The target was a DUF4258 domain-containing protein, or possibly one domain of it: MNEKLILQTIAFMINNGARIIETGHATERMEERRINKRDIVEILLNPTYISNERESNQYYGKNNYRVMGKHDWSVVVSVYYPEKLIIITVID

The starting binder was a nanobody of 117 residues: QVQLVESGGGLVQSGDSLRLSCTASGRISDFYLVGWYRQAPGKRRELVADIFRDGRINYADSVKGRFTISRDNTKDTVYLQMNSLKPEDTAVYYCNALDLRDSEEYWGKGTQVTVSS

In silico complex, binder last:
């Protein structure tokens, strides 16, 4: 696992106009936790931690990463380089 | 594993219409997102239009009002109706599908659309 490369890839994608798409589940969690899309972008661009979520729970998938940032909030993001970032859920 | 097969590309004149089809080897209604991208020589691949499983549709600004995406779940096919074609629409058009259940992204091999003036 190359954590630095994944974070650089996510930042590159955001800075080059990749779509950030929220699942219905992610939207519900964001509303519940009062985390907006601007917060998501800030977490992805200023992360403190990243891990592959394959082994940790139901966010199963080869492209899923948990990215932690401000307030110890986490975003679970699926990376479809170079066009799409899918926000699977948020964790507070 | 899913295969996506595009058809309907060709050479047309400016102002003509063309309809692209993308047929999936699996159930197209199971995909989270299905749609069309295009890539012209020397350019980045760009979204043209896509449709979510729940029916929401997005279009690139450059094609709004001219192109229409639709889906026929009984035929496992997605269509792109392209009207008022311009030379700037010349590109290889790719079908794309995203399946969040298995984290898989599928691409067709593309179909060429060439619009002459």
């Amino acid at each position: 696992m190359n954590e630095k490369l994944i974070l650089q890839t996510i930042a590159f994608m955001i800075n080059n106009g990749a779509r950030i798409i929220e699942t219905g589940h992610a939207t519900e969690r964001m509303e519940e936790r009062r985390i907006n899309k601007r917060d998501i972008v800030e977490i992805l661009l200023n992360p403190t931690y990243i891990s592959n979520e394959r082994e940790s729970n139901q966010y199963y998938g080869k492209n899923n990463y948990r990215v932690m940032g401000k307030h110890d909030w986490s975003v679970v993001v699926s990376v479809y380089y170079p066009e799409k970032l899918i926000i699977i859920t948020v964790i507070d | 594993q899913v295969q996506l097969v595009e058809s309907g590309g060709g050479l047309v004149q400016s102002g003509d219409s063309l309809r692209l089809s993308c047929t999936a080897s699996g159930r197209i209604s199971d995909f989270y997102l299905v749609g069309w991208y295009r890539q012209a020589p020397g350019k980045r691949r760009e979204l043209v239009a896509d449709i979510f499983r729940d029916g929401r549709i997005n279009y690139a600004d450059s094609v709004k009002g001219r192109f229409t995406i639709s889906r026929d779940n009984t035929k496992d096919t997605v269509y792109l109706q392209m009207n008022s074609l311009k030379p700037e629409d010349t590109a290889v058009y790719y079908c794309n599908a995203l399946d969040l259940r298995d984290s898989e992204e599928y691409w067709g091999k593309g179909t060429q659309v060439t619009v002459s003036s």

The site lay mostly on the target's strands, where I21, Y80, I86 and I88 offered hydrophobic surface beside T23, and R19, E83 and K84 supplied charge. Residues are numbered sequentially along each chain, not by an antibody scheme. Nothing was measured: every structure and every statement about binding came from prediction.

The nanobody used its framework as well as its three binding loops, CDR1 to CDR3. Its D50 formed a salt bridge with target R19, its R45 with E83, and its E105 with K84, which also accepted close contact from L33 and made hydrogen bonds with binder Y37 and N96. Each candidate was built on the working design, the best obtained up to that point, and compared with it. All mutations refer to the binder.

L33K/E104R was predicted to bind far more weakly, and no reliable complex emerged. L33 in CDR1 had rested against target K84, while E104 in CDR3 had formed a salt bridge with target K62. Both mutations put a positive charge beside a lysine, so repulsion was a plausible cause, though their effects could not be separated.

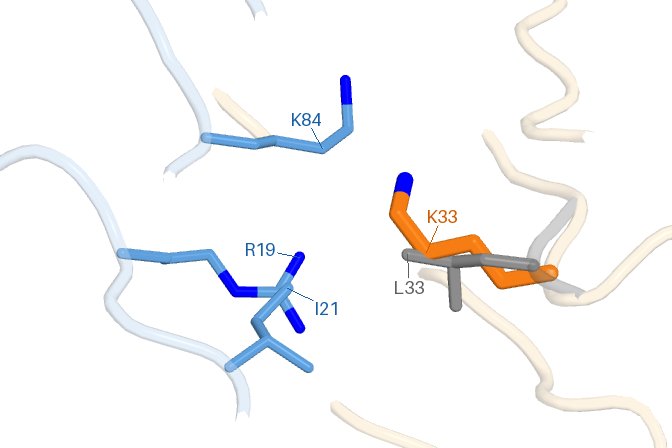
L33K laid onto the earlier pose near target R19, I21 and K84, with the old side chain gray, the new one orange and target residues blue. The close-ups each come from a single predicted structure, whose polar contacts are dashed; some don't hold up in repeat predictions, and the text doesn't count them.

L98K ranked far worse and left the binding position uncertain. This CDR3 leucine had lain against target Y80 and I86. Lysine probably brought a charge into a hydrophobic contact where it would be costly to bury, with target K84 close by.

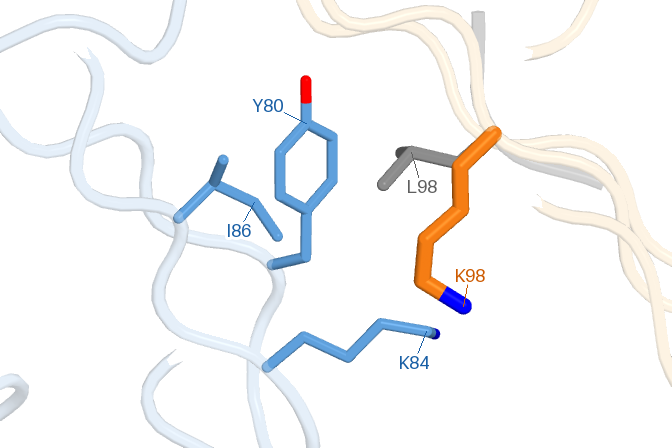
L98K superimposed on the earlier pose, with target Y80, K84 and I86.

Y32E/L98I/L100F/S103P came out far behind in the prediction, without a dependable pose. Binder Y32 had touched target T23, L98 had met Y80 and I86, L100 had met I86, and S103 had lain against G61. Replacing an aromatic ring with a charge, or constraining CDR3 with proline, could have disturbed these contacts, but no one mutation could be blamed.

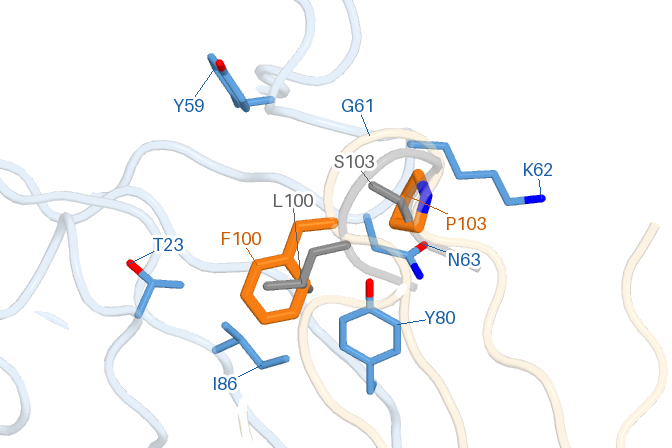
S103P and L100F amid target residues including T23, G61, Y80 and I86.

Y32F/L33F was a much poorer predicted binder and could not be placed reliably. In CDR1, the residue against target T23 lost only a hydroxyl, whereas the leucine against K84 became a larger, rigid ring. Crowding at position 33 was a possible explanation.

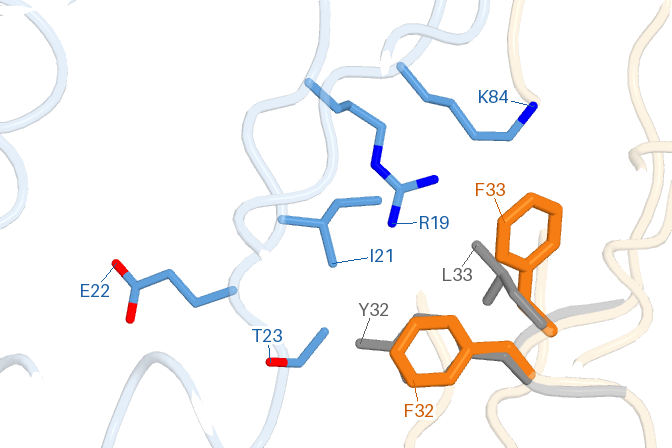
Y32F and L33F laid onto the earlier pose, near target I21, T23 and K84.

L98F was predicted to be very harmful, and no convincing complex was found. Phenylalanine kept the hydrophobic character of the leucine that had met target Y80 and I86. The result suggested that shape also mattered there, and that a broad aromatic ring did not fit.

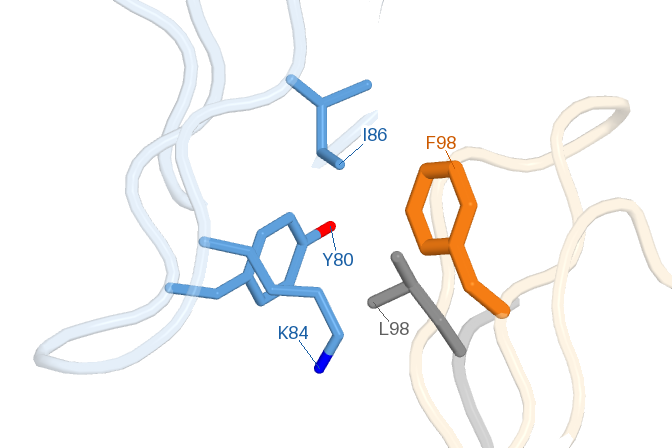
L98F beside target Y80, K84 and I86.

Y32F/N58D was predicted to bind more tightly and became the working design. Where tyrosine had touched only target T23, F32 also reached I21 and I86, surfaces well suited to a ring without a polar hydroxyl. In CDR2, N58 had only grazed target R19, but D58 formed a salt bridge with it. Binder R56 and S103 gained hydrogen bonds to the backbone of target E22 and K62, respectively, and W107 met E83, while Y37 lost its hydrogen bond to K84. Either mutation could have supplied the gain, and the tolerance of F32 here cast suspicion on L33F in the earlier pair.

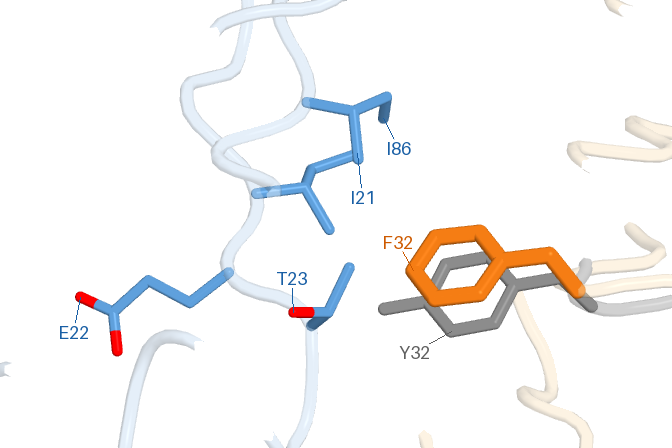
Y32F with target I21, E22, T23 and I86.

R53E ranked better and was carried forward. Neither arginine nor glutamate at this CDR2 position made a persistent contact with the target, so the contacts did not explain the result. A longer-range effect of reversing the charge was conceivable.

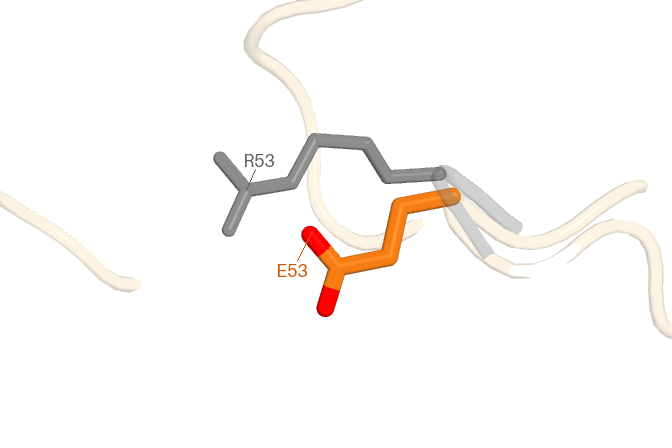
R53E, with no target residue near enough to be drawn.

R56G/L98T was predicted to bind more weakly. Glycine in CDR2 gave up the hydrogen bond from R56 to the backbone of target E22. The smaller, more polar T98 kept Y80 and lost I86, instead touching K84 and forming a hydrogen bond with it. Binder L100 reached I88 and the S103 backbone bonded to N63, but Y37 and S103 lost their packing against K84 and K62, respectively. The new contacts apparently did not make up for the losses.

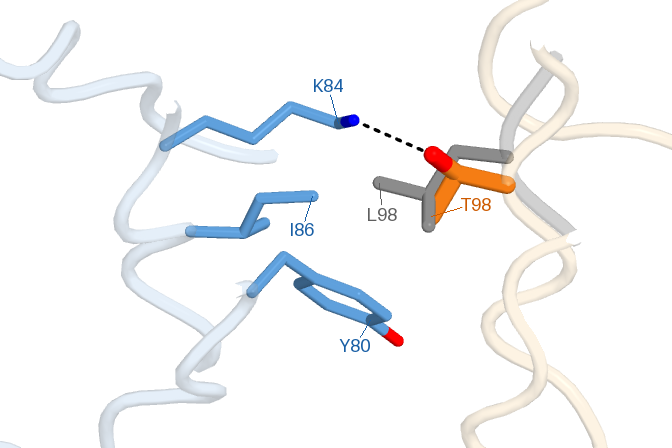
L98T next to target Y80, K84 and I86.

L33Y/L98H/L100F/E105R ranked far worse, with no trustworthy pose. Rings replaced the leucine against target K84 and both leucines against Y80 and I86. E105R also turned the salt-bridge partner of K84 into a like charge. Although arginine might have relieved the repulsion between E105 and target E83, the combination offered several possible sources of crowding and charge conflict.

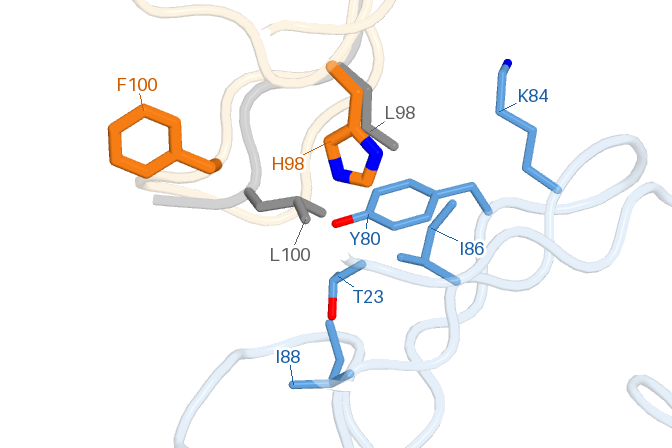
L100F and L98H superimposed on the earlier pose, near target Y80, K84, I86 and I88.

F52W/N96Q came out far behind in the prediction and did not settle into a reliable complex. F52 in CDR2 had covered target I21, and N96 in CDR3 had made a hydrogen bond with K84. Each mutation preserved the general chemistry but enlarged the side chain, which may have spoiled the fit at either place.

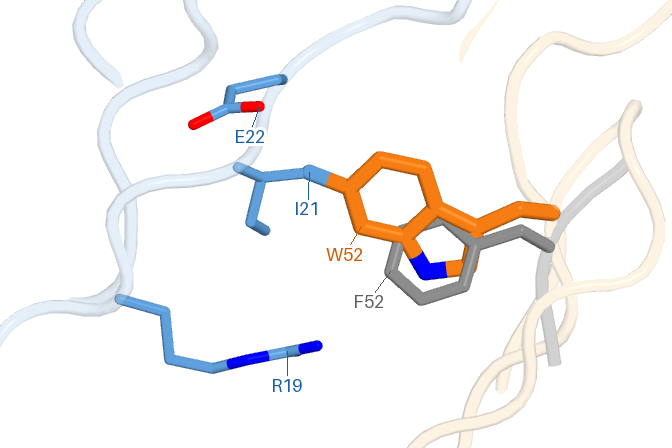
F52W near target R19, I21 and E22.

L98V was predicted to be harmless, ranking about the same, and was not adopted. The shorter valine kept target Y80 and exchanged I86 for K84. Binder L100 gained I88, while S103 lost its packing against K62. Position 98 thus appeared to accept a smaller aliphatic residue much more readily than a ring or a charge.

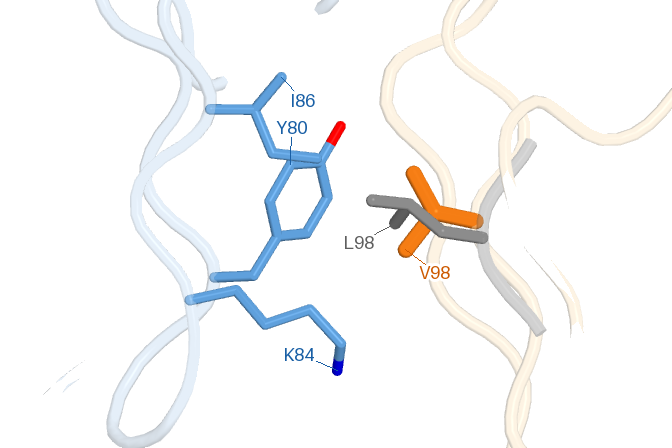
L98V beside target Y80, K84 and I86.

L33W/L100F/D102E/S103Q was a far poorer predicted binder, and its placement was unresolved. Larger side chains replaced L33 against target K84, L100 against Y80 and I86, S103 against K62, and D102, which had only brushed K62. Tryptophan at position 33 was a reasonable suspect, but its effect was not isolated.

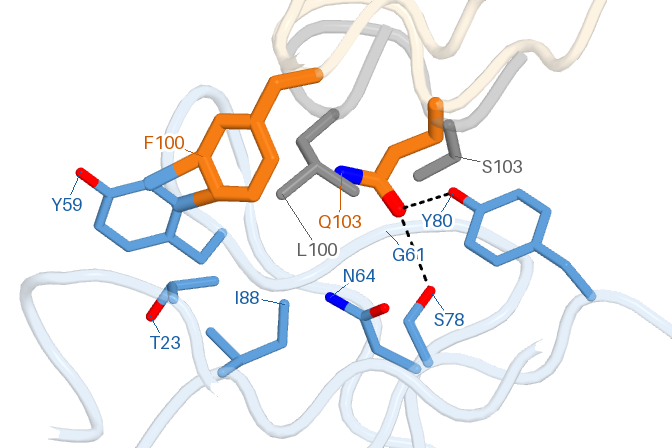
S103Q and L100F among target residues including T23, G61, Y80 and I88.

D50S was predicted to bind far more weakly, with no dependable complex. This single CDR2 mutation removed a salt bridge to target R19, and serine was both uncharged and shorter. Since D58 was still present, the second aspartate evidently could not stand in for D50.

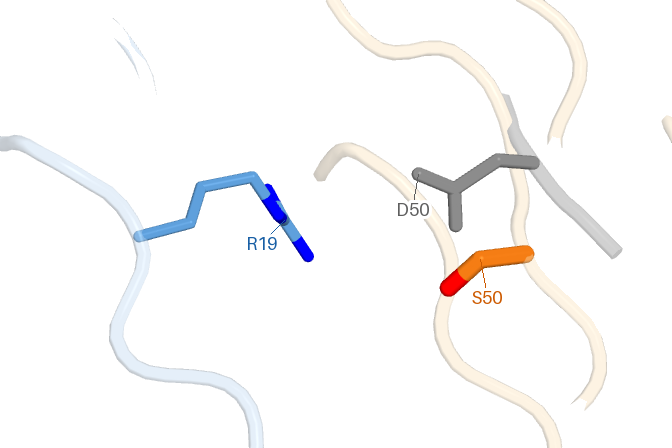
D50S and target R19.

F32H/L98E was predicted to be very harmful and gave no settled pose. F32 had spanned target I21, T23 and I86, and L98 had met Y80 and I86. A polar ring and a carboxylate probably suited this largely hydrophobic surface poorly, even with K84 nearby as a possible partner for the glutamate.

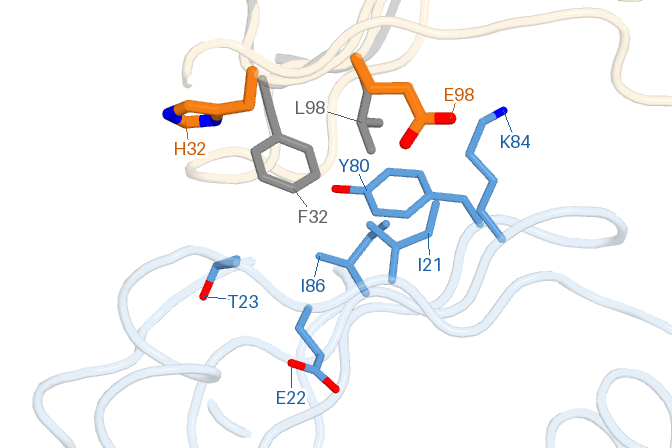
L98E and F32H laid onto the earlier pose, near target I21, T23, Y80, K84 and I86.

L100F/S103R ranked worse. F100 lost target Y80, kept I86 and added T23, Y60 and I88. R103 left K62 to lie against G61, with a hydrogen bond to N64 and another from its backbone to Y80. The wider set of contacts did not account for the decline, although rearranging CDR3 or placing arginine near K62 may have carried a cost.

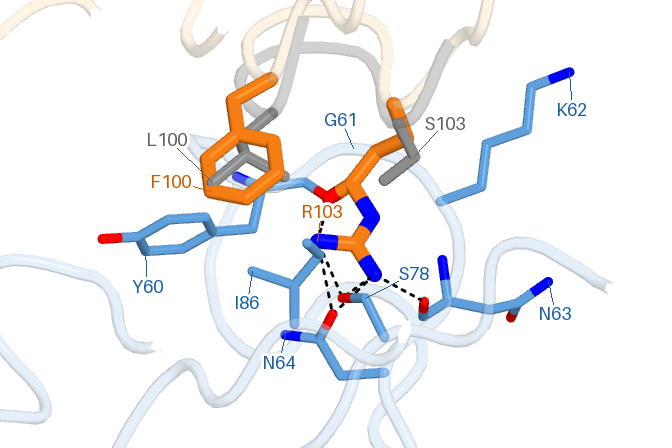
S103R and L100F with target residues including Y60, G61, K62, N64 and I86.

F52R/L98I/S103W/E104T was predicted to bind more tightly and became the working design, with a shifted pose. Where S103 had touched target K62, W103 lay across T23, I86 and I88 and made a backbone hydrogen bond to Y80. Its large ring seemed well matched to this hydrophobic patch. I98 retained Y80 and I86 and added K84. R52 preserved the contact with I21, presumably through its aliphatic stem, and gained a hydrogen bond to the backbone of E22 as binder R56 lost its own.

There were costs as well. T104 made no lasting contact, so the salt bridge to target K62 disappeared. Binder Y37 lost a hydrogen bond to R19 and its packing against K84, though it recovered its hydrogen bond to K84. The predicted gain belonged to the four mutations together.

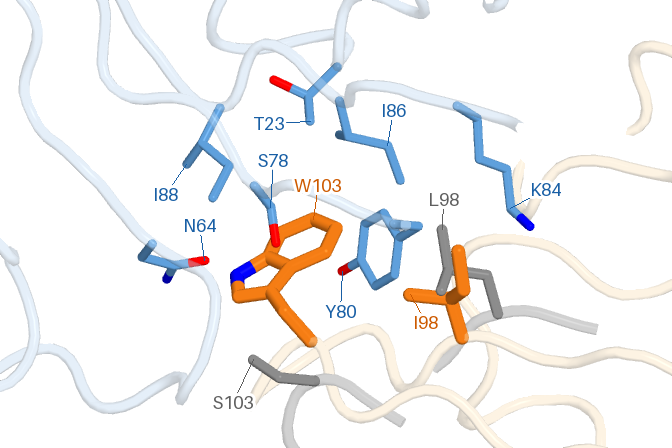
S103W and L98I with target residues including T23, Y80, K84, I86 and I88.

L33F, this time alone, came out behind in the prediction. Phenylalanine still touched target K84, as leucine had, but binder R52 lost its contact with I21. The larger ring may have displaced its neighbors, in keeping with the poor results of the other candidates that had an aromatic residue here.

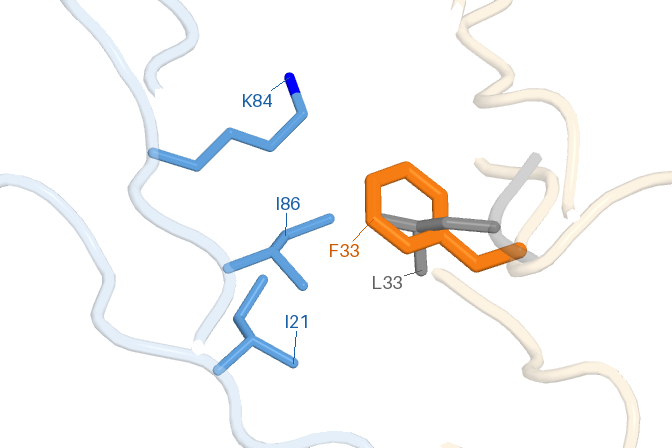
L33F near target I21, K84 and I86.

F32L/D102R ranked far worse. L32 kept target T23 and I86 but no longer reached I21. D102 had only skimmed Y60 and G61, and R102 made no steady contact. Binder Y37 gained packing against K84 and W103 against N64. The loss of I21 or the charge reversal in CDR3 could have contributed, but these modest contact changes did not fully explain so large a drop.

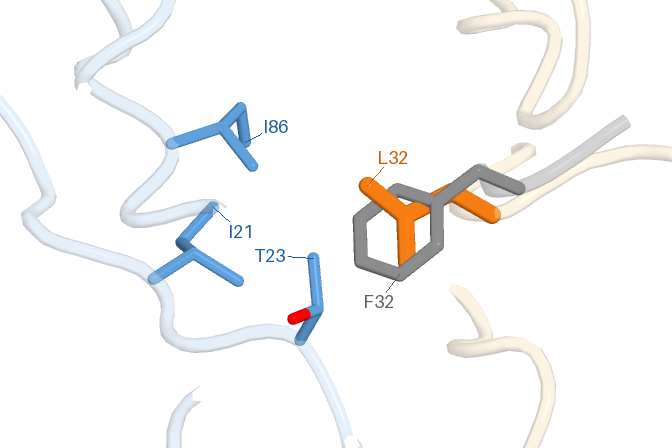
F32L with target I21, T23 and I86.

The best design overall carried Y32F/F52R/R53E/N58D/L98I/S103W/E104T. It ranked far better than the starting nanobody, and its interface was predicted with confidence.

Its sequence was: QVQLVESGGGLVQSGDSLRLSCTASGRISDFFLVGWYRQAPGKRRELVADIREDGRIDYADSVKGRFTISRDNTKDTVYLQMNSLKPEDTAVYYCNAIDLRDWTEYWGKGTQVTVSS

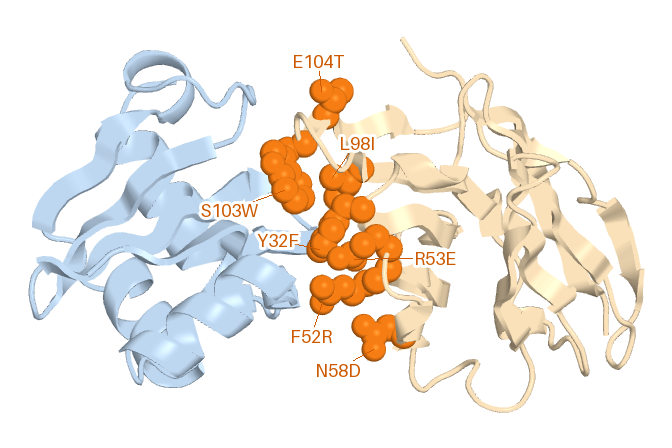
The whole final complex, with the target pale blue, the binder pale orange and the side chains that differ from the start as orange spheres.

The predictions favored a binder that covered the target's hydrophobic patch and paired with the charges around it. Binder F32 spanned target I21, T23 and I86, W103 covered T23, I86 and I88, and R52 combined contact with I21 and a hydrogen bond to the E22 backbone, although each of these arrived alongside other mutations. Position 98, against Y80, K84 and I86, was best served by a branched aliphatic side chain: leucine, valine or, in the final setting, isoleucine. Position 33, against K84, did best as leucine.

Among the polar contacts, the predictions favored acidic partners for target R19, most clearly D50, joined by D58. Target K84 was held by binder E105, N96 and Y37, and target E83 by R45. Glutamate was preferred to arginine at position 53 despite making no steady contact, whereas the salt bridge to K62 could be given up in the shifted pose.

The clearest things to avoid were removing the charge of D50, placing lysine or phenylalanine at position 98, and enlarging L33 to an aromatic ring. On the less direct evidence of combined mutations, the predictions also disfavored polar or smaller replacements for F32, phenylalanine at position 100, and new positive charges facing the target's lysines.